Biochemist: A lone phenylalanine is the only aromatic residue in this site, on a putative RNA recognition motif 2 protein from Rosa. The binder is a nanobody, numbered sequentially along its chain.

Target: MRRLRKRNGRKRNIGALSRGATGEGGVIPFPSGPDQQQNGSSATTTIMIKNIPNQFRSDLLDILTEHCLVENLDAVVRSDPNKSEFDFVYLPMDFNKNRGSNLGYAFVNFTGAIGAQRFYQRYHNFEWDVEQNKKTCAITCAKIQGKKALIGNFRRKVFRCECDEYLPVVVAPPCDGVSPPKLTPLGKLRGAPKYPTSRLRI

Starting nanobody: QVQLQESGGGLVQPGGSLRLSCIASGRTFDILLMGWFRQVPGKERTFVSGIIRGDDTIYYVNSVKGRFTISRDRAKNTVYLQMNSLKPEDTAVYYCAAFVLGERRLYWGQGTQVTVSS

The predicted pose of the binder on its target:
């Protein structure tokens, strides 16, 4: 069963061409109606990724890590000092009805706005080709911005999930694609079994 | 669990050529990128060149572009770095690197010395 694997479809992934058509204005604003930044600097570092295939679990970390590695190599070639690094990930899982499936969206924080912009440019409107799933990735600004605010929001939340692998996580040090991400869960488990009963679908 | 073995380093005169080879073994199915870094004593490893498995996208740092050529033998899980028009500033230990999808990390070889000296 194939997961997120590019079948030779990089050239047919029009994302690079679409990105070239729309994303050339320096700091790239994310489309979001009432959530626009006041100062216009597009200091967005936290994104919401929508329309994620429901079978994804660790695939999101693979996507983020590969993206950061490739973008940082590109940056070296361009002599661009800005790194792509992420330091927070939350992929909410369906604990009750479809155990092992995500809810179709995720939150990610990058350490800088340029990293968030690069991910947006590559993955906004990206067509997931997972077992002929036709979902199209959509990326918007998250309402909660920045690592500090995310930690404050989630550290006291109680989650009804089977184990801590379903919780939001902080990544420290930030993951730039070179070293494996080290994950620290946020929040507390309540009423969940001590031993997880679900497994990764991948 | 990927192992990388470099070869092909040595001593050459300025303007000379060397060809580095790196063979990957172990669980090589998920290698996304293979490439080369280099390190002079007292400094951090710096990127030289890399090649992406799927579409053969190739990267070169500007200081070697036009002089170095990276290539790949998919059947042998081997990457090559042809280094032409070598300069004294190319002197370094050259490390093969492989990024393994799913392990989310780079693996390194033991390094091979390249010395450019008259």
């Amino acid at each position: 069963m194939r997961r997120l694997r590019k079948r030779n479809g990089r050239k047919r992934n029009i994302g690079a061409l679409s990105r070239g058509a729309t994303g050339e204005g320096g700091v790239i604003p994310f489309p979001s109606g009432p959530d626009q930044q006041q100062n216009g600097s597009s200091a967005t570092t936290t994104i919401m990724i929508k329309n994620i295939p429901n079978q994804f679990r660790s695939d999101l970390l693979d996507i983020l890590t590969e993206h950061c590695l490739v973008e940082n190599l590109d940056a070296v070639v361009r002599s661009d000092p800005n790194k792509s690094e992420f330091d927070f990930v939350y992929l909410p899982m369906d604990f009750n009805k479809n155990r092992g499936s995500n809810l179709g969206y995720a939150f990610v924080n990058f350490t800088g706005a340029i990293g968030a912009q690069r991910f947006y440019q590559r993955y906004h409107n990206f067509e997931w080709d997972v077992e002929q799933n036709k979902k199209t990735c959509a990326i918007t600004c998250a309402k909660i911005q920045g690592k500090k605010a995310l930690i404050g929001n989630f550290r006291r939340k109680v989650f009804r999930c089977e184990c801590d692998e379903y919780l939001p996580v902080v990544v420290a040090p930030p993951c730039d694609g070179v070293s494996p991400p080290k994950l620290t869960p946020l929040g507390k488990l309540r009423g969940a079994p001590k031993y997880p009963t679900s497994r990764l679908r991948i | 669990q990927v192992q990388l073995q470099e070869s092909g380093g040595g001593l050459v005169q300025p303007g000379g050529s060397l060809r580095l080879s790196c063979i990957a073994s172990g669980r090589t199915f998920d290698i996304l990128l293979m490439g080369w870094f280099r390190q002079v004593p007292g400094k951090e490893r710096t990127f030289v060149s890399g090649i992406i498995r799927g579409d053969d996208t190739i990267y070169y740092v500007n200081s070697v572009k036009g002089r170095f050529t990276i290539s790949r033998d998919r059947a042998k899980n081997t990457v090559y770095l042809q280094m032409n028009s070598l300069k004294p500033e190319d002197t370094a230990v050259y490390y093969c690197a492989a990024f393994v999808l799913g392990e989310r990390r780079l693996y390194w070889g033991q390094g091979t010395q390249v010395t450019v000296s008259s």

Structural biologist: That is the target's F86, on a strand. The site also includes a helical stretch from L61 to V77 and a loop from C175 to P181. Every structure and outcome here comes from computation, with no assay behind it.

Biochemist: The first trial changes the binder's CDR3: R to Y at position 105 and L to W at position 106. R105 rests on the target's P180, while L106 touches V178 and pairs with it through a backbone hydrogen bond. What is the expected outcome?

Structural biologist: Probably diminished binding. The pose shifts and Y105 finds no stable partner. W106 touches L69 and V178 but loses the hydrogen bond, suggesting that these rings together disturb the pairing with the target's loop.

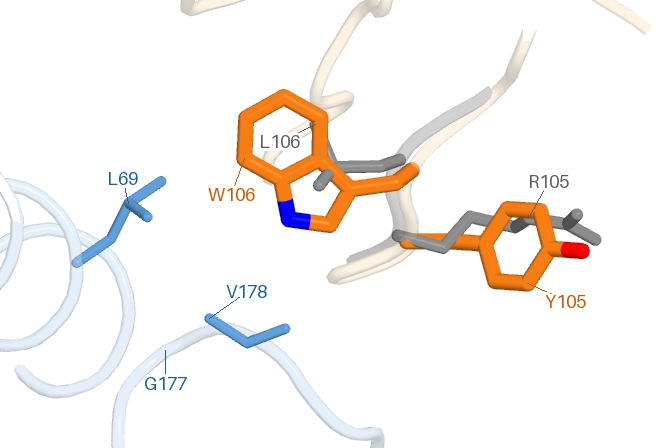
R to Y at position 105 and L to W at position 106 near L69, G177 and V178, with old side chains gray, new ones orange and target residues blue. Each close-up shows one of several predicted models, with close polar atoms joined by dashes; the description keeps to bonds found in a majority of the models.

Biochemist: How would F to V at position 29, in CDR1, with L to P at position 101, in CDR3, change the interaction? F29 has no consistent target contact, and L101 grazes D62 and E66.

Structural biologist: They are predicted to strengthen it, and this becomes the current lead. P101 settles against E66, while V29 stays off the target. The binder's L33 gains L73 and its N62 hydrogen-bonds to S79, though its F47 leaves V76. Proline may stiffen CDR3 helpfully, but the two mutations cannot be separated.

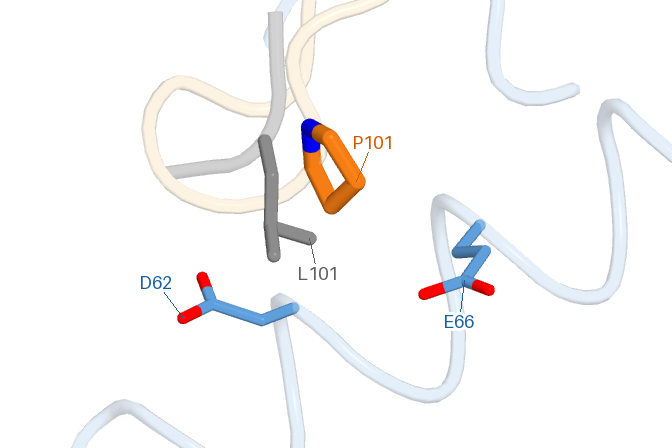
L to P at position 101, beside the target's D62 and E66.

Biochemist: The binder's Y59, in CDR2, lies against D74 and V77. Would Y to I at position 59 be preferred over the current lead?

Structural biologist: No, the lead is predicted to bind far better. I59 touches L73 and V77 but gives up D74. A purely hydrophobic side chain is probably a poor neighbor for that carboxylate.

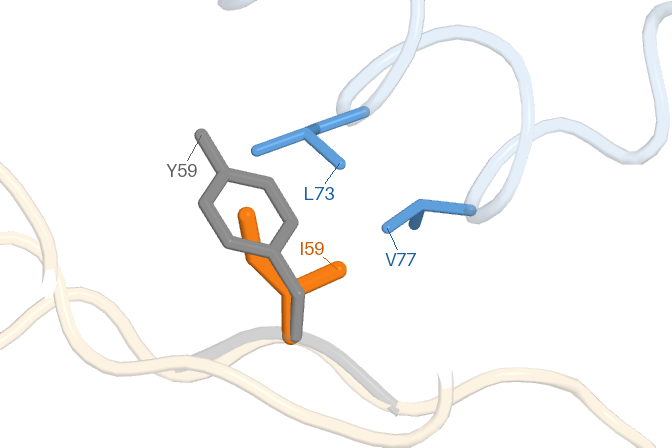
Y to I at position 59, with the target's L73 and V77.

Biochemist: F99, in CDR3, covers the target's T65, E66 and L69. Does F to Y at position 99 retain, exceed or fall short of the lead's binding?

Structural biologist: It retains it in the prediction, so the lead stands. Y99 keeps those contacts and hydrogen-bonds to the E66 backbone. That bond may only repay the cost of taking the hydroxyl out of water.

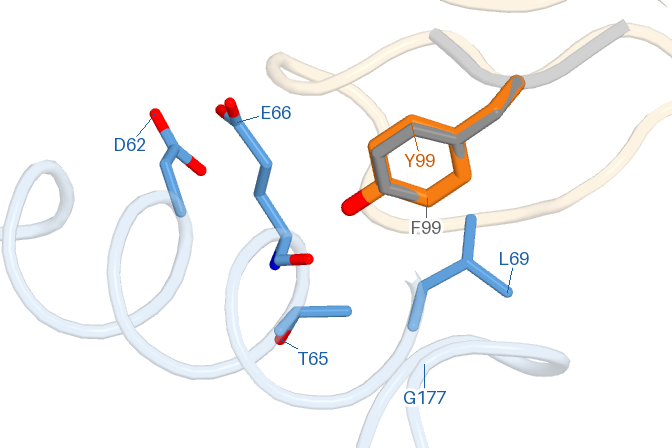
F to Y at position 99, among the target's T65, E66 and L69.

Biochemist: Do F to T at position 99 and L to Y at position 106 cost us anything? They replace the ring on the target's helix and the leucine paired with V178.

Structural biologist: Yes, a large loss is predicted. The binder cannot be placed reliably, so there are no new contacts to interpret. Shrinking one hydrophobic side chain and enlarging the other could each contribute.

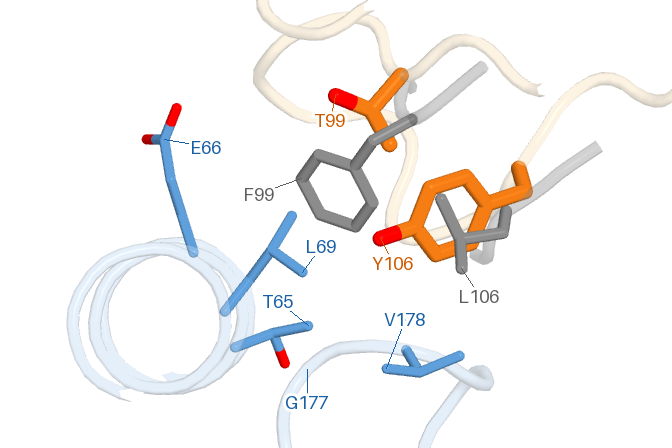
F to T at position 99 and L to Y at position 106, near the target's T65, L69 and V178.

Biochemist: G102, in CDR3, only brushes the target's D62. Is G to T at position 102 worth synthesizing for tighter binding?

Structural biologist: No, it is expected to bind worse. The nanobody docks differently, with T102 making no lasting contact. The loop may need glycine's small size or backbone freedom.

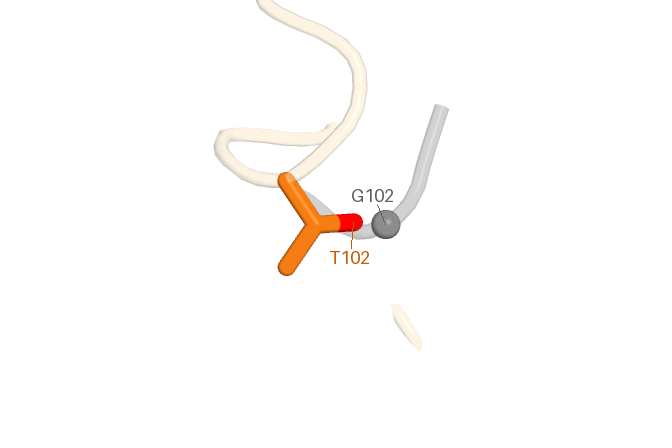
G to T at position 102, with no target residue close enough to draw.

Biochemist: What do you expect from G to L at position 102 with L to V at position 106? The old residues sit by D62 and V178, respectively.

Structural biologist: Probably much diminished binding. In a different pose, L102 has no stable partner and V106 meets V76 instead of V178. This fits a need for glycine, though the shorter side chain at 106 may also matter.

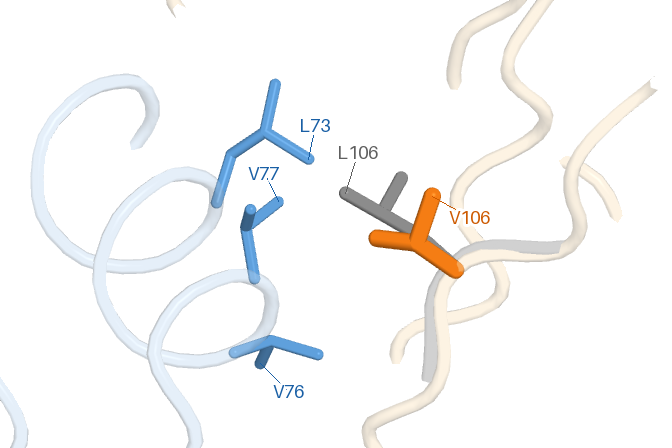
L to V at position 106, near the target's L73, V76 and V77.

Biochemist: How would Y to K at position 59 change the interaction? The tyrosine still leans on D74 and V77.

Structural biologist: It is predicted to strengthen it, making this the current lead. K59 forms a salt bridge with D74. Matching that charge apparently outweighs losing the contacts of the binder's V61, N62 and P101 with the target's V76, S79 and E66. It also fits isoleucine's poor showing here.

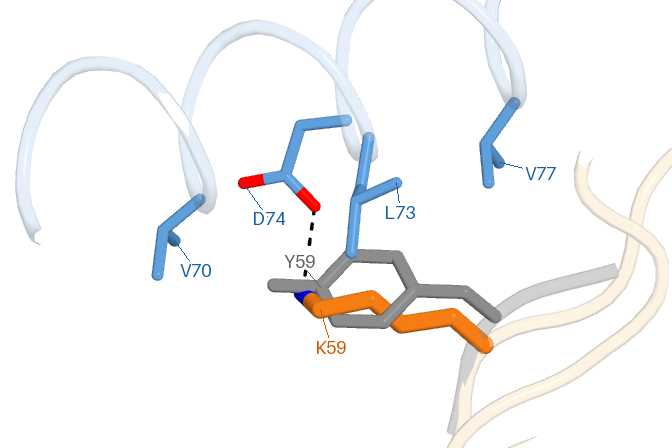
Y to K at position 59, with the target's L73, D74 and V77.

Biochemist: L32, in CDR1, touches E66, and R105 rests on P180. Would L to F at position 32 with R to L at position 105 be preferred over the lead?

Structural biologist: No, the lead's predicted binding is far better. F32 reaches E66 and V70, and L105 still meets P180, but L106 loses its backbone bond to V178. That bond also disappears in the earlier trial replacing R105, so the arginine may support it, though neither trial isolates that position.

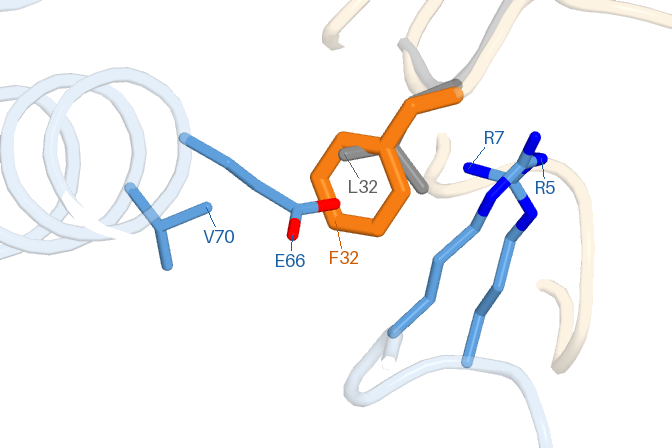
L to F at position 32, beside the target's E66 and V70.

Biochemist: R104, in CDR3, makes a salt bridge with D62, hydrogen-bonds to the target's S58 backbone and lies along L61, T65 and P181. Does R to M at position 104 retain, exceed or fall short of the lead's binding?

Structural biologist: It is predicted to retain it, and the lead is unchanged. The pose shifts, with M104 nestling among L61, F86, C175, P181 and L183. The binder's G102 backbone now hydrogen-bonds to D62, and L106 gains L69. These gains seem to balance the lost arginine bonds.

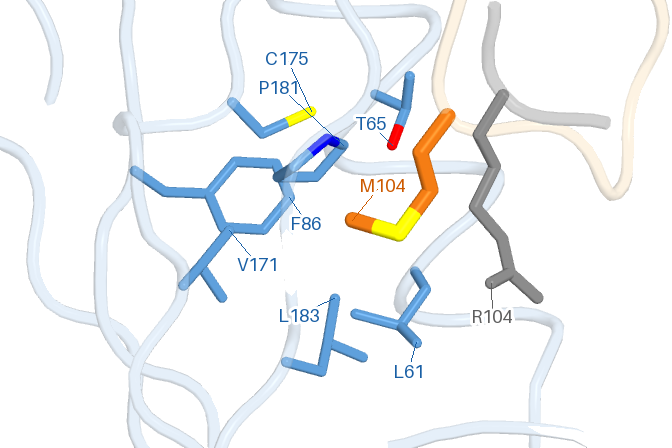
R to M at position 104, among the target's L61, F86, C175, P181 and L183.

Biochemist: The binder's V29 has no regular contact with the target. Does V to S at position 29 cost us anything?

Structural biologist: No, predicted binding holds, and the lead keeps its valine. S29 also stays clear of the target, which probably explains why polarity matters little here.

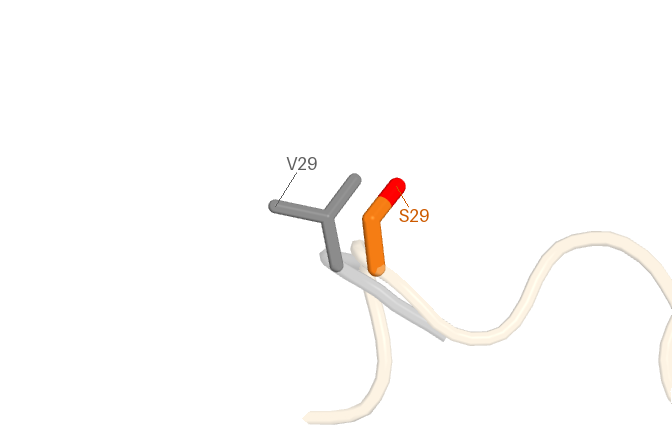
V to S at position 29, with no target residue close enough to draw.

Biochemist: Is G to E at position 54, in CDR2, with R to N at position 104 worth synthesizing? G54 has no stable contact, while R104 spans D62, T65 and P181.

Structural biologist: No, it is expected to bind far worse. The binder adopts another pose, with E54 unengaged and N104 just skimming V76. Asparagine offers neither arginine's charge nor methionine's hydrophobic reach, although the added acid could also contribute.

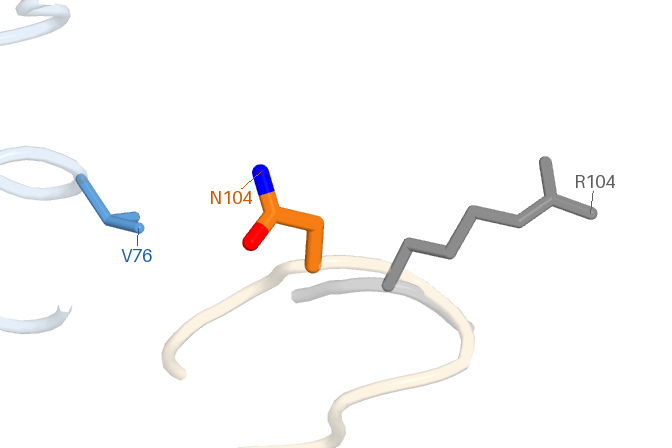
R to N at position 104, near the target's V76.

Biochemist: What is the expected outcome of F to Q at position 99 with P to F at position 101? F99 covers T65, E66 and L69, and P101 lightly touches the target's M1, D62 and E66.

Structural biologist: Probably a large drop in binding. The pose moves, Q99 keeps E66 and L69 but loses T65, and F101 has no steady partner. R104 also loses its bond to S58. Removing the ring at 99 or proline's constraint on the loop could be responsible.

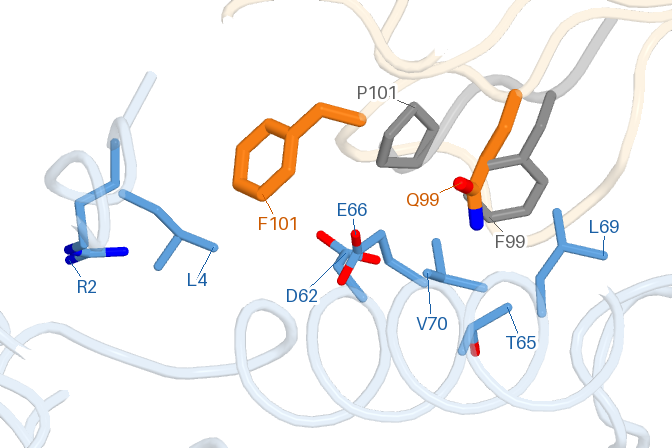
F to Q at position 99 and P to F at position 101, near the target's D62, E66 and L69.

Biochemist: How would L to F at position 32 with R to M at position 104 change things? L32 touches E66, and R104 holds its salt bridge to D62.

Structural biologist: Binding is predicted to strengthen, and both mutations enter the current lead. F32 spans E66 and V70, while M104 sits among T65, F86, C175, P181 and L183. The binder's I52 gains V70, L106 gains L69 and G102 bonds to D62, though L33 leaves L73. Since methionine alone is neutral, F32 appears to supply the gain in this background, perhaps by covering V70. Its earlier setback may therefore reflect the accompanying leucine at 105.

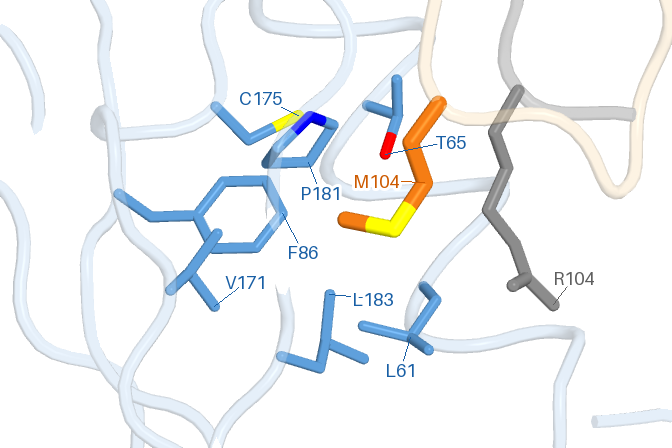
R to M at position 104, with the target's T65, F86, C175, P181 and L183.

Biochemist: F99 now touches T65, E66, L69 and G177, and L106 meets L69 and V178. Would F to R at position 99 with L to W at position 106 be preferred over the lead?

Structural biologist: No, the lead is predicted to bind far better. No trustworthy pose emerges. Plausibly, charge and extra bulk both sit badly around the hydrophobic L69, but their effects cannot be told apart.

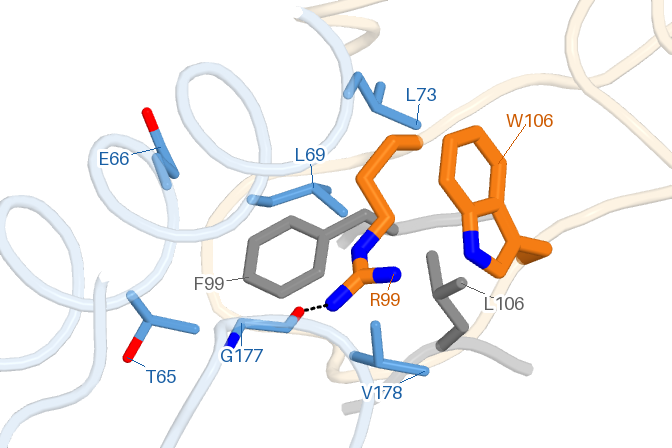
F to R at position 99 and L to W at position 106, near the target's E66, L69 and V178.

Biochemist: M104 occupies the pocket by F86 and L183. Does M to Y at position 104 retain, exceed or fall short of the lead's binding?

Structural biologist: It is expected to retain it, so methionine stays. Y104 lies along L61, D62, T65 and P181, much as arginine does, apparently trading the pocket for comparable contact along the helix.

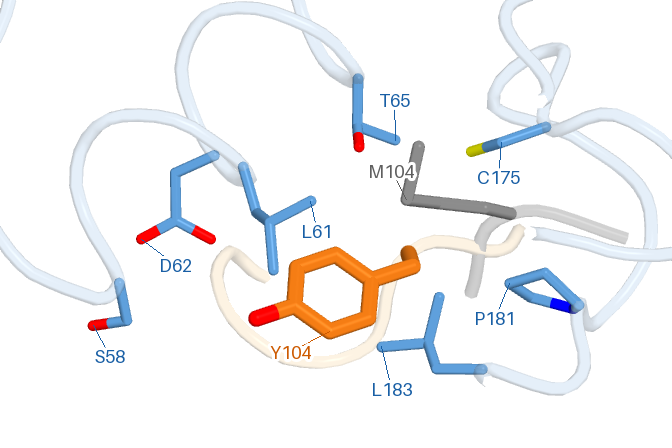
M to Y at position 104, beside the target's L61, D62, T65 and P181.

Biochemist: Which design is best overall?

Structural biologist: The one carrying V29, F32, K59, P101 and M104. Its modelled interface is confident, and its predicted binding is far better than the start's.

Final nanobody: QVQLQESGGGLVQPGGSLRLSCIASGRTVDIFLMGWFRQVPGKERTFVSGIIRGDDTIKYVNSVKGRFTISRDRAKNTVYLQMNSLKPEDTAVYYCAAFVPGEMRLYWGQGTQVTVSS

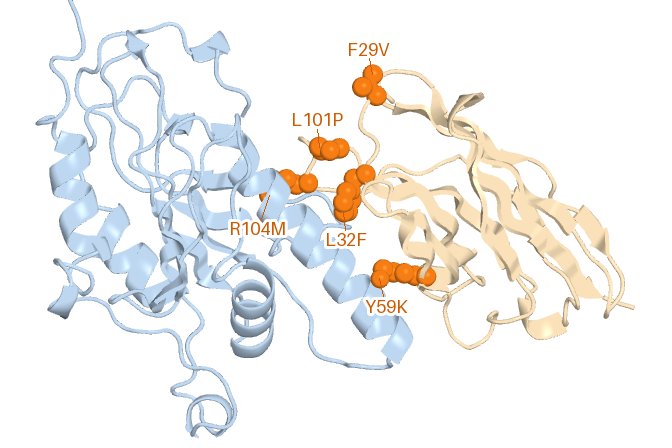
The final complex, with the target pale blue, the binder pale orange and side chains that differ from the start as orange spheres.

Biochemist: So what does this target want from a binder?

Structural biologist: The predictions favor hydrophobic cover for its helix, with a well-placed charge. That means F or Y at binder position 99 over T65, E66 and L69, phenylalanine at 32 on V70 when paired with M104, and lysine at 59 facing D74. Position 104 accepts a long or large side chain reaching P181, whether M, R or Y. The predictions also favor keeping P101, G102 beside D62, R105 on P180 and L106 paired with the V178 backbone, while position 29 takes V or S equally.

They disfavor isoleucine at 59 and threonine at 102. With less certainty, because these come only in pairs, they also disfavor nonaromatic residues at 99, asparagine at 104 and replacements at 105 or 106.